Biochemist: What surface does this nanobody cover on the bacterial large ribosomal subunit protein bL21?

Target: MFAVIQTGGKQYKVASGDVIRVEKLAGEAGAEVVLDQVLMVGDKIGVPVVAGASVKATVVAQARGEKIIVFKKRRRQNSRRKNGHRQDLTILRITDISAG

Starting nanobody: QVQLQESGGGLVQAGGSLRLSCAGSGRISDDYVWAWFRQAPGKEREFVSSIIWGNGKPVYRDSVKGRFTIARDNAANAVYLQMNSLKPEDTAVYYCAALNLYIADDYWGQGTQVTVSS

Predicted complex (target, then binder):
């Protein structure tokens, strides 16, 4: 069974056991998190979310922002944002999908 | 293509110790977290411990804190899980994973059985 969740302004198609990298979420590594912004699950489609649905995941790690080669081909954009390319990511493993 | 191989599993009495090893067949960069998961029969695979290769920072699930220790060996391209004070509920197949921190580039081992008898 698959779900589509929304977090950090992005959408992720997930199944139990999947590992995903999302915009930083609060939570210690090793902790369980609950993702309740479920846009779709199984045959249910949210308007905008599926009421009562949730996705549980374990935080595997909290990573500092990815390295971006900002000086190669994107200097003009980077000058306007001044080192704003780095983003922290949370590595999650999906443990449970509930349709509600 | 990198492959992970677990070893060190076996049968042990409650209160005993085992040391699991996970060796990679090729160099995995600093941008990976190496993690142990376990799966008991009829249960979902669960997180046990992890260590970010680049900084060596360990993490443990609450139920194993103080009993299990994860460590890396950069020269051997391996991680270890020292499991002390083992309990019957620690019985599971233990899986090693190397997960890229930024992109979907994940490696999993085949698992090693740990059985803790009462």
């Amino acid at each position: 069974m698959f779900a589509v969740i929304q977090t950090g302004g992005k959408q992720y198609k997930v199944a139990s056991g999947d590992v995903i990298r999302v915009e930083k979420l609060a939570g210690e590594a090793g902790a369980e998190v609950v993702l309740d912004q479920v846009l779709m699950v199984g045959d249910k489609i949210g308007v905008p979310v599926v009421a009562g649905a949730s996705v549980k995941a374990t935080v595997v790690a909290q990573a500092r922002g990815e390295k971006i080669i900002v000086f190669k081909k994107r200097r003009r954009q980077n000058s306007r944002r001044k080192n704003g390319h780095r983003q922290d990511l949370t590595i999650l493993r999906i443990t449970d999908i509930s349709a509600g | 293509q990198v492959q992970l191989q677990e070893s060190g599993g076996g049968l042990v009495q409650a209160g005993g110790s085992l040391r699991l090893s996970c060796a990679g067949s090729g160099r995995i960069s600093d941008d990976y977290v190496w993690a142990w998961f376990r799966q008991a029969p009829g249960k979902e695979r669960e997180f046990v411990s992890s260590i970010i290769w680049g900084n060596g920072k360990p993490v443990y699930r609450d139920s194993v804190k103080g009993r299990f220790t994860i460590a890396r060996d950069n020269a051997a391209n391996a991680v270890y899980l020292q499991m002390n004070s083992l309990k019957p509920e620690d019985t599971a197949v233990y899986y090693c994973a190397a997960l890229n921190l930024y992109i979907a580039d994940d490696y999993w081992g085949q698992g090693t059985q740990v059985t803790v008898s009462s």

Structural biologist: Mostly strands, where the target's hydrophobic V19, V60, A61 and A63 lie between its charged R21 and R93, with loops at the edges. Nanobody numbering is sequential along the chain. No binder here has been made or tested; structures and binding effects alike are predictions.

Biochemist: What do S50N in CDR2 and L99F and D106N in CDR3 do?

Structural biologist: This mutant is a better predicted binder and becomes the running best. N50 keeps serine's hydrogen bond to the target's V60 backbone. The larger F99 reaches target V60 as well as V19. N106 trades a salt bridge with target R21 for hydrogen bonds to R21 and the V19 backbone, while framework E44 gains a salt bridge to target R93. Fuller hydrophobic coverage may help, but no replacement is isolated.

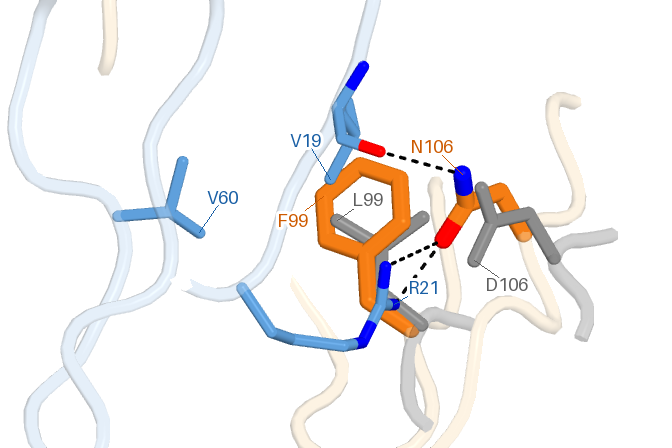
L99F and D106N beside target V19, R21 and V60, with old side chains gray, new ones orange and target residues blue. Only one of the repeated predictions is pictured each time, with dashes for its possible hydrogen bonds; the text counts only contacts that most of the models share.

Biochemist: And N50S and F99L, with D105E?

Structural biologist: It is a poorer predicted binder than the running best. L99 no longer reaches target V60, and N106 loses its bond to the target's V19 backbone. Residue 105 only grazes the target either way, so the reversions seem the likelier cause.

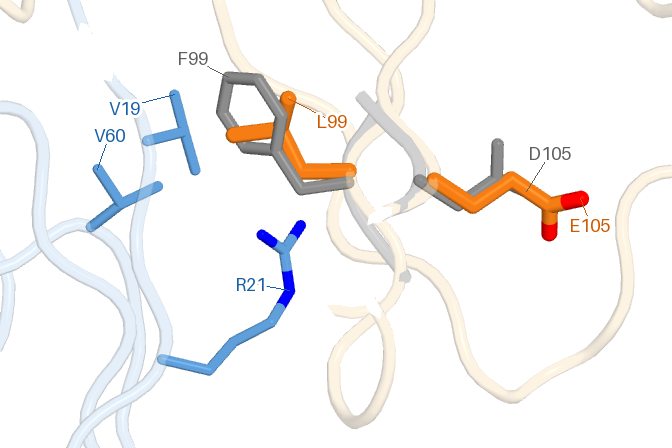
F99L and D105E near target V19, R21 and V60.

Biochemist: What about L101Y, Y102W and D105V in CDR3?

Structural biologist: Together they give a much poorer predicted binder. Y101 adds target I91 to leucine's contact with A63, and V105 makes a backbone bond to target R21. However, W102 leaves the target's R64 and G65 for E66 and L89, and N106 loses its V19 backbone bond. The loop may be seated less well.

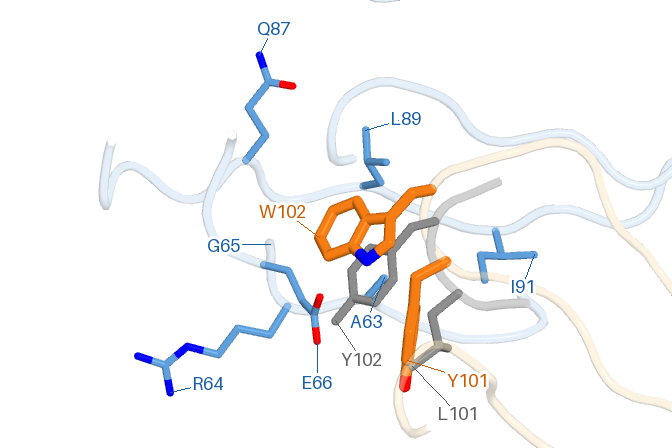
L101Y and Y102W among target A63, R64, G65, E66, L89 and I91.

Biochemist: How do N50R and A104I fare?

Structural biologist: The mutant is a poorer predicted binder. Arginine loses the hydrogen bond to the target's V60 backbone, perhaps being too long for a site that serine and asparagine both fit. I104, like alanine, hardly meets target R21.

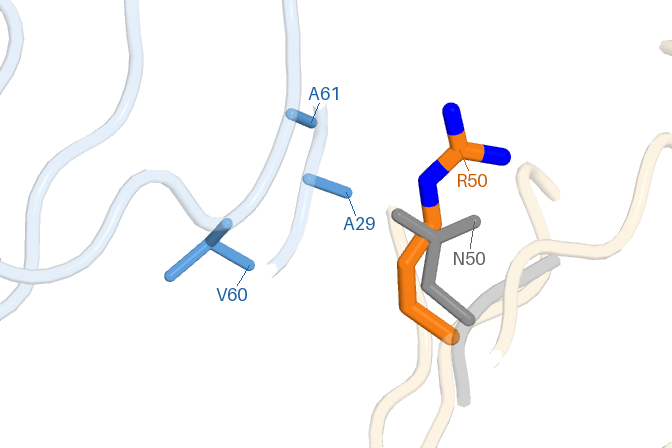
N50R near target A29, V60 and A61.

Biochemist: Suppose I52Q and V59W in CDR2, plus I103Y?

Structural biologist: That is a poorer predicted binder too. W59 adds a hydrogen bond to the target's A29 backbone, Y103 adds one to target R86, and residue 52 stays peripheral. Elsewhere, packing against target V60 shifts from F37 to F47, and contacts with target T95 and G65 go. The contacts don't clearly explain the result.

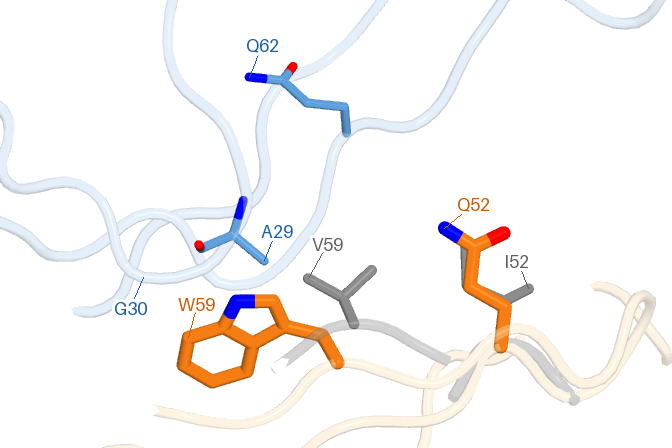
V59W and I52Q by target A29, G30 and Q62.

Biochemist: What happens with L101Y and Y102N?

Structural biologist: They make a far poorer predicted binder. Y101 again reaches target I91, but the small N102 gives up tyrosine's bond to the target's R64 backbone and its packing against R64 and G65. That loop probably favors a broad ring.

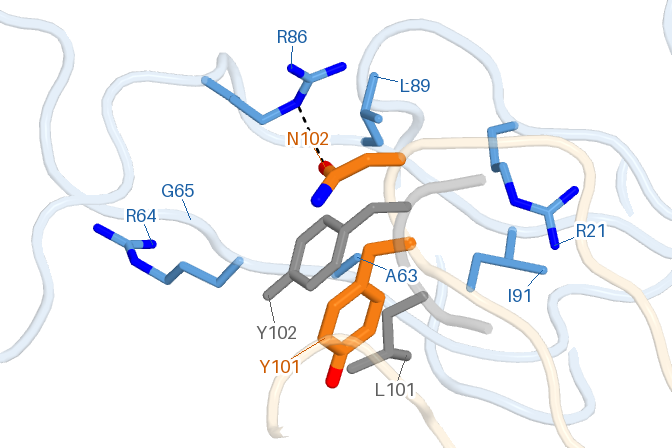
L101Y and Y102N near target A63, R64, G65 and I91.

Biochemist: And L101Y with I103E and A104Q?

Structural biologist: This one is a poorer predicted binder. E103 keeps its backbone bond to target R21, and Q104 adds bonds to R21 and the V19 backbone. Yet with Y101 against target I91, the unchanged Y102 loses its R64 bond and G65 contact. All three Y101 mutants weaken that loop contact, so a ring at 101 may disturb its neighbor, though it never appears alone.

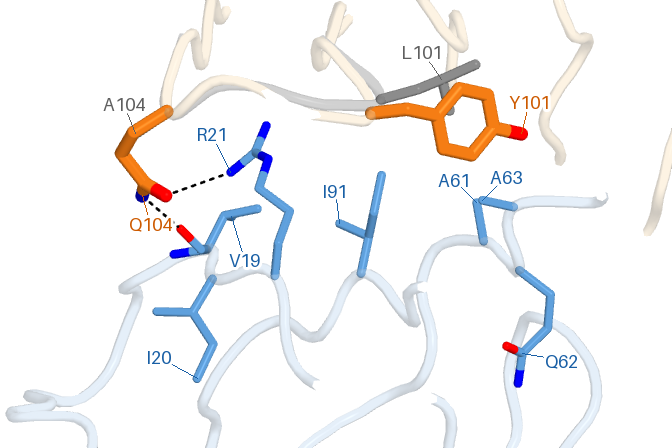
L101Y and A104Q near target V19, R21, A63 and I91.

Biochemist: What of N50V, L101W and A104Q?

Structural biologist: The result is a much poorer predicted binder, with no reliable placement on the target. Valine cannot make a side-chain hydrogen bond to target V60, and tryptophan may crowd target A63, but both explanations are inferences.

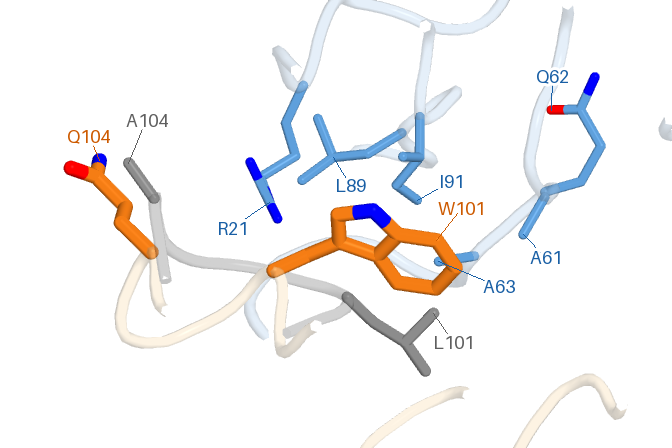
L101W and A104Q, laid onto the earlier design's pose, near target R21, A63 and I91.

Biochemist: How about F99L with N106W?

Structural biologist: Again the mutant is a far poorer predicted binder, and its position is uncertain. L99 allowed a defined complex before, which casts suspicion on W106, a bulky ring replacing the amide that bonds to target V19 and R21.

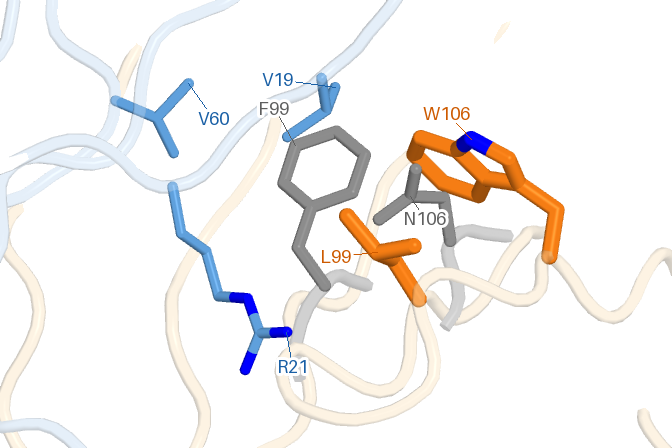
N106W and F99L near target V19, R21 and V60.

Biochemist: And P58R in CDR2 with Y102W?

Structural biologist: This pair makes a better predicted binder, and both carry forward in the new running best. W102 loses tyrosine's hydrogen bond but spreads across target A63, R64, G65, R86 and L89. The binder's D31 gains a salt bridge to target R86, and V59 meets target E28. The broader ring plausibly helps, here beside L101, unlike in the earlier W102 mutant. Residue 58 has no lasting contact before or after, though an indirect effect remains possible.

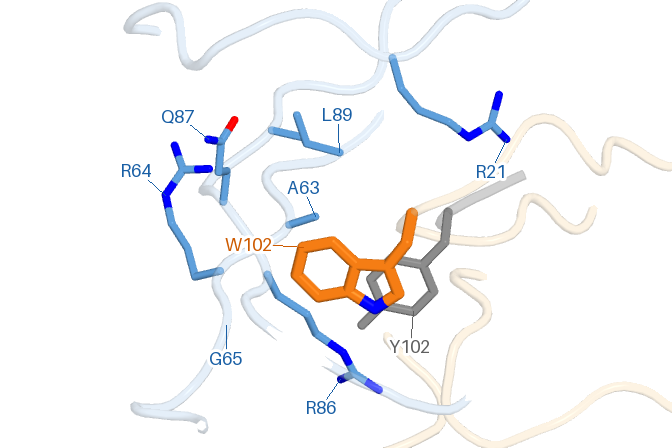
Y102W among target A63, R64, G65, R86 and L89.

Biochemist: What do V33P in CDR1 and A104L do?

Structural biologist: They yield a much poorer predicted binder, without a dependable pose. V33 rests against target A61, whereas A104 scarcely touches the target. Proline may distort the backbone supporting that contact.

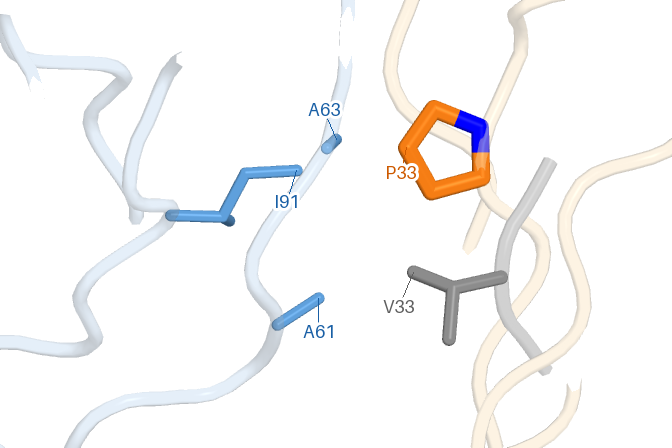
V33P near target A61, A63 and I91.

Biochemist: And D31G, V33Y and A104P?

Structural biologist: Far poorer as a predicted binder, this mutant also cannot be placed reliably. Glycine removes the charge pairing with target R86, tyrosine may crowd target A61, and proline could bend CDR3. Any might be responsible.

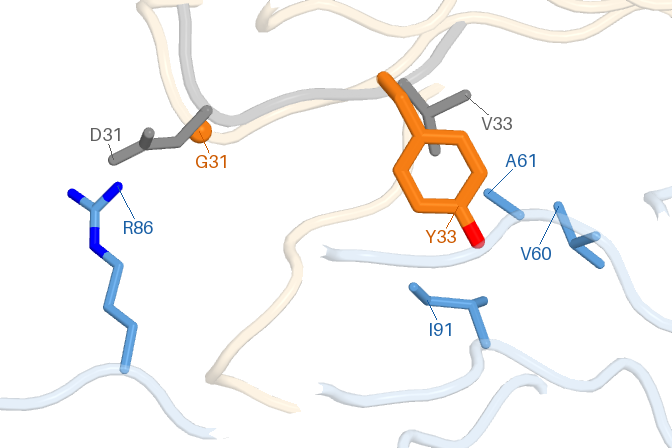
V33Y and D31G, laid onto the earlier design's pose, near target A61 and R86.

Biochemist: What about F99Y, N100G and I103L?

Structural biologist: It is a poorer predicted binder. Y99 still covers target V19 and V60, and residues 100 and 103 keep their backbone bonds to target R21. Despite new bonds to target Q87 and R21, framework E44 and R45 lose their salt bridge and backbone bond to target R93, which may account for the drop.

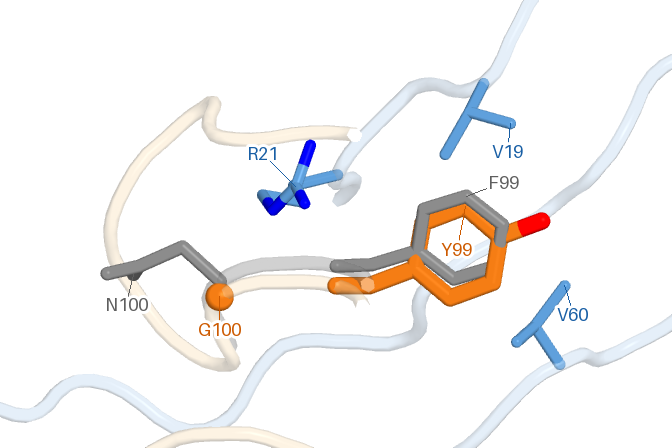
F99Y and N100G near target V19, R21 and V60.

Biochemist: And N100G with V33A?

Structural biologist: As a predicted binder it is about equal, so the running best stays. A33 largely withdraws from target A61, G100 keeps the R21 backbone bond, and the same new Q87 and R21 bonds appear. The R93 bonds survive, suggesting that F99Y or I103L caused their earlier loss.

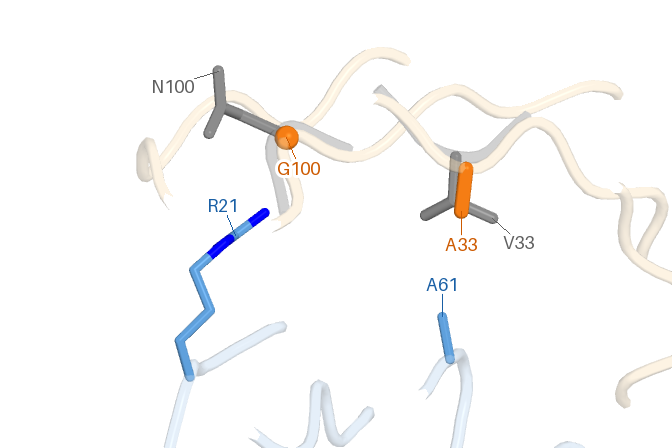
N100G and V33A by target R21 and A61.

Biochemist: How do V33L, N50K and D105F fare?

Structural biologist: They produce a much poorer predicted binder with no trustworthy pose. Leucine may be too large against target A61, and lysine too long for N50's bond to target V60. D105 had little contact to lose.

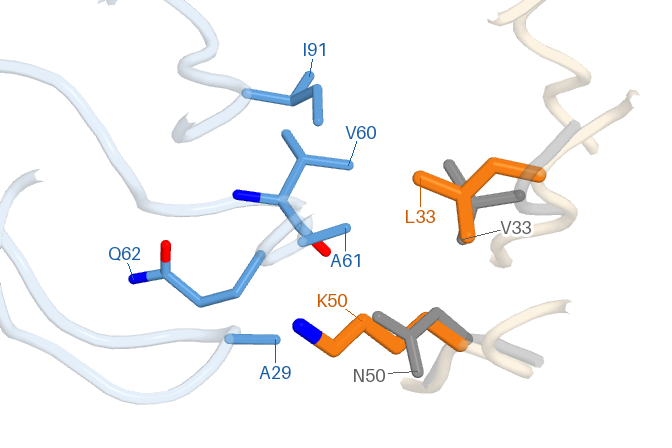
N50K and V33L, laid onto the earlier design's pose, near target V60 and A61.

Biochemist: And V33N with N100T?

Structural biologist: The mutant is a far poorer predicted binder, again with no clear placement. Asparagine puts a polar group by target A61's methyl, and branched threonine may strain the backbone that bonds to target R21. Their effects cannot be separated.

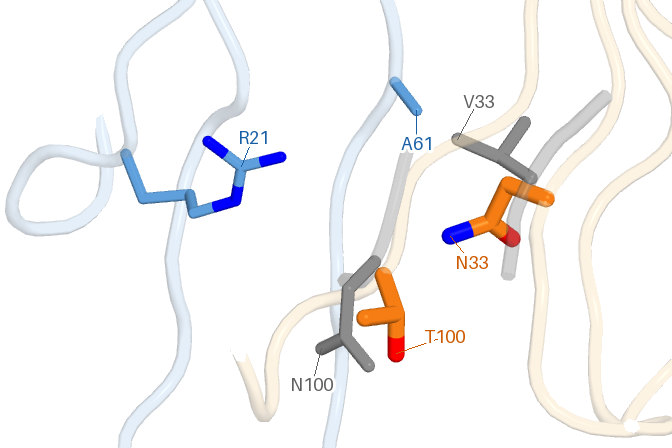
N100T and V33N, laid onto the earlier design's pose, near target R21 and A61.

Biochemist: Which design is best overall?

Structural biologist: The one carrying S50N, P58R, L99F, Y102W and D106N, a far better predicted binder than the start, with a confidently modelled interface.

Final nanobody: QVQLQESGGGLVQAGGSLRLSCAGSGRISDDYVWAWFRQAPGKEREFVSNIIWGNGKRVYRDSVKGRFTIARDNAANAVYLQMNSLKPEDTAVYYCAAFNLWIADNYWGQGTQVTVSS

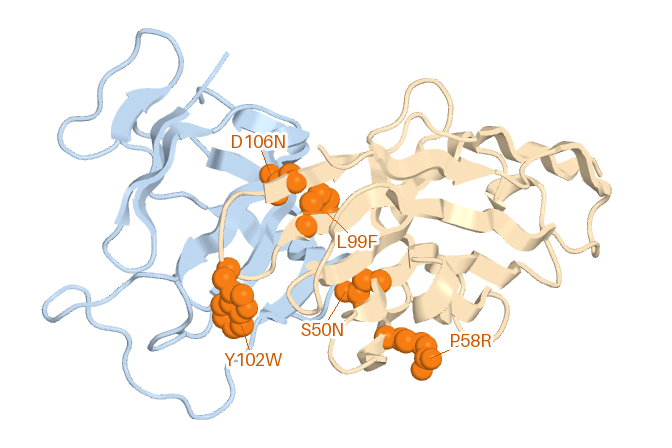
The final complex, target pale blue and binder pale orange, with side chains that differ from the start as orange spheres.

Biochemist: So what does this target want?

Structural biologist: The predictions favor phenylalanine at binder position 99 over target V19 and V60, and tryptophan at 102 against the R64 loop, with leucine beside it at 101. They favor compact hydrogen bonders at 50 and 106, and a small nonpolar residue at 33. Keep the backbone bonds from 100 and 103 to target R21, acidic D31 by target R86, and framework F37, E44, R45 and W108 around target R93. Since the replacements come in groups, the warnings are tentative: avoid rings at 101 and 106, long basic side chains at 50, a small residue at 102, and bulk, polarity or proline at 33.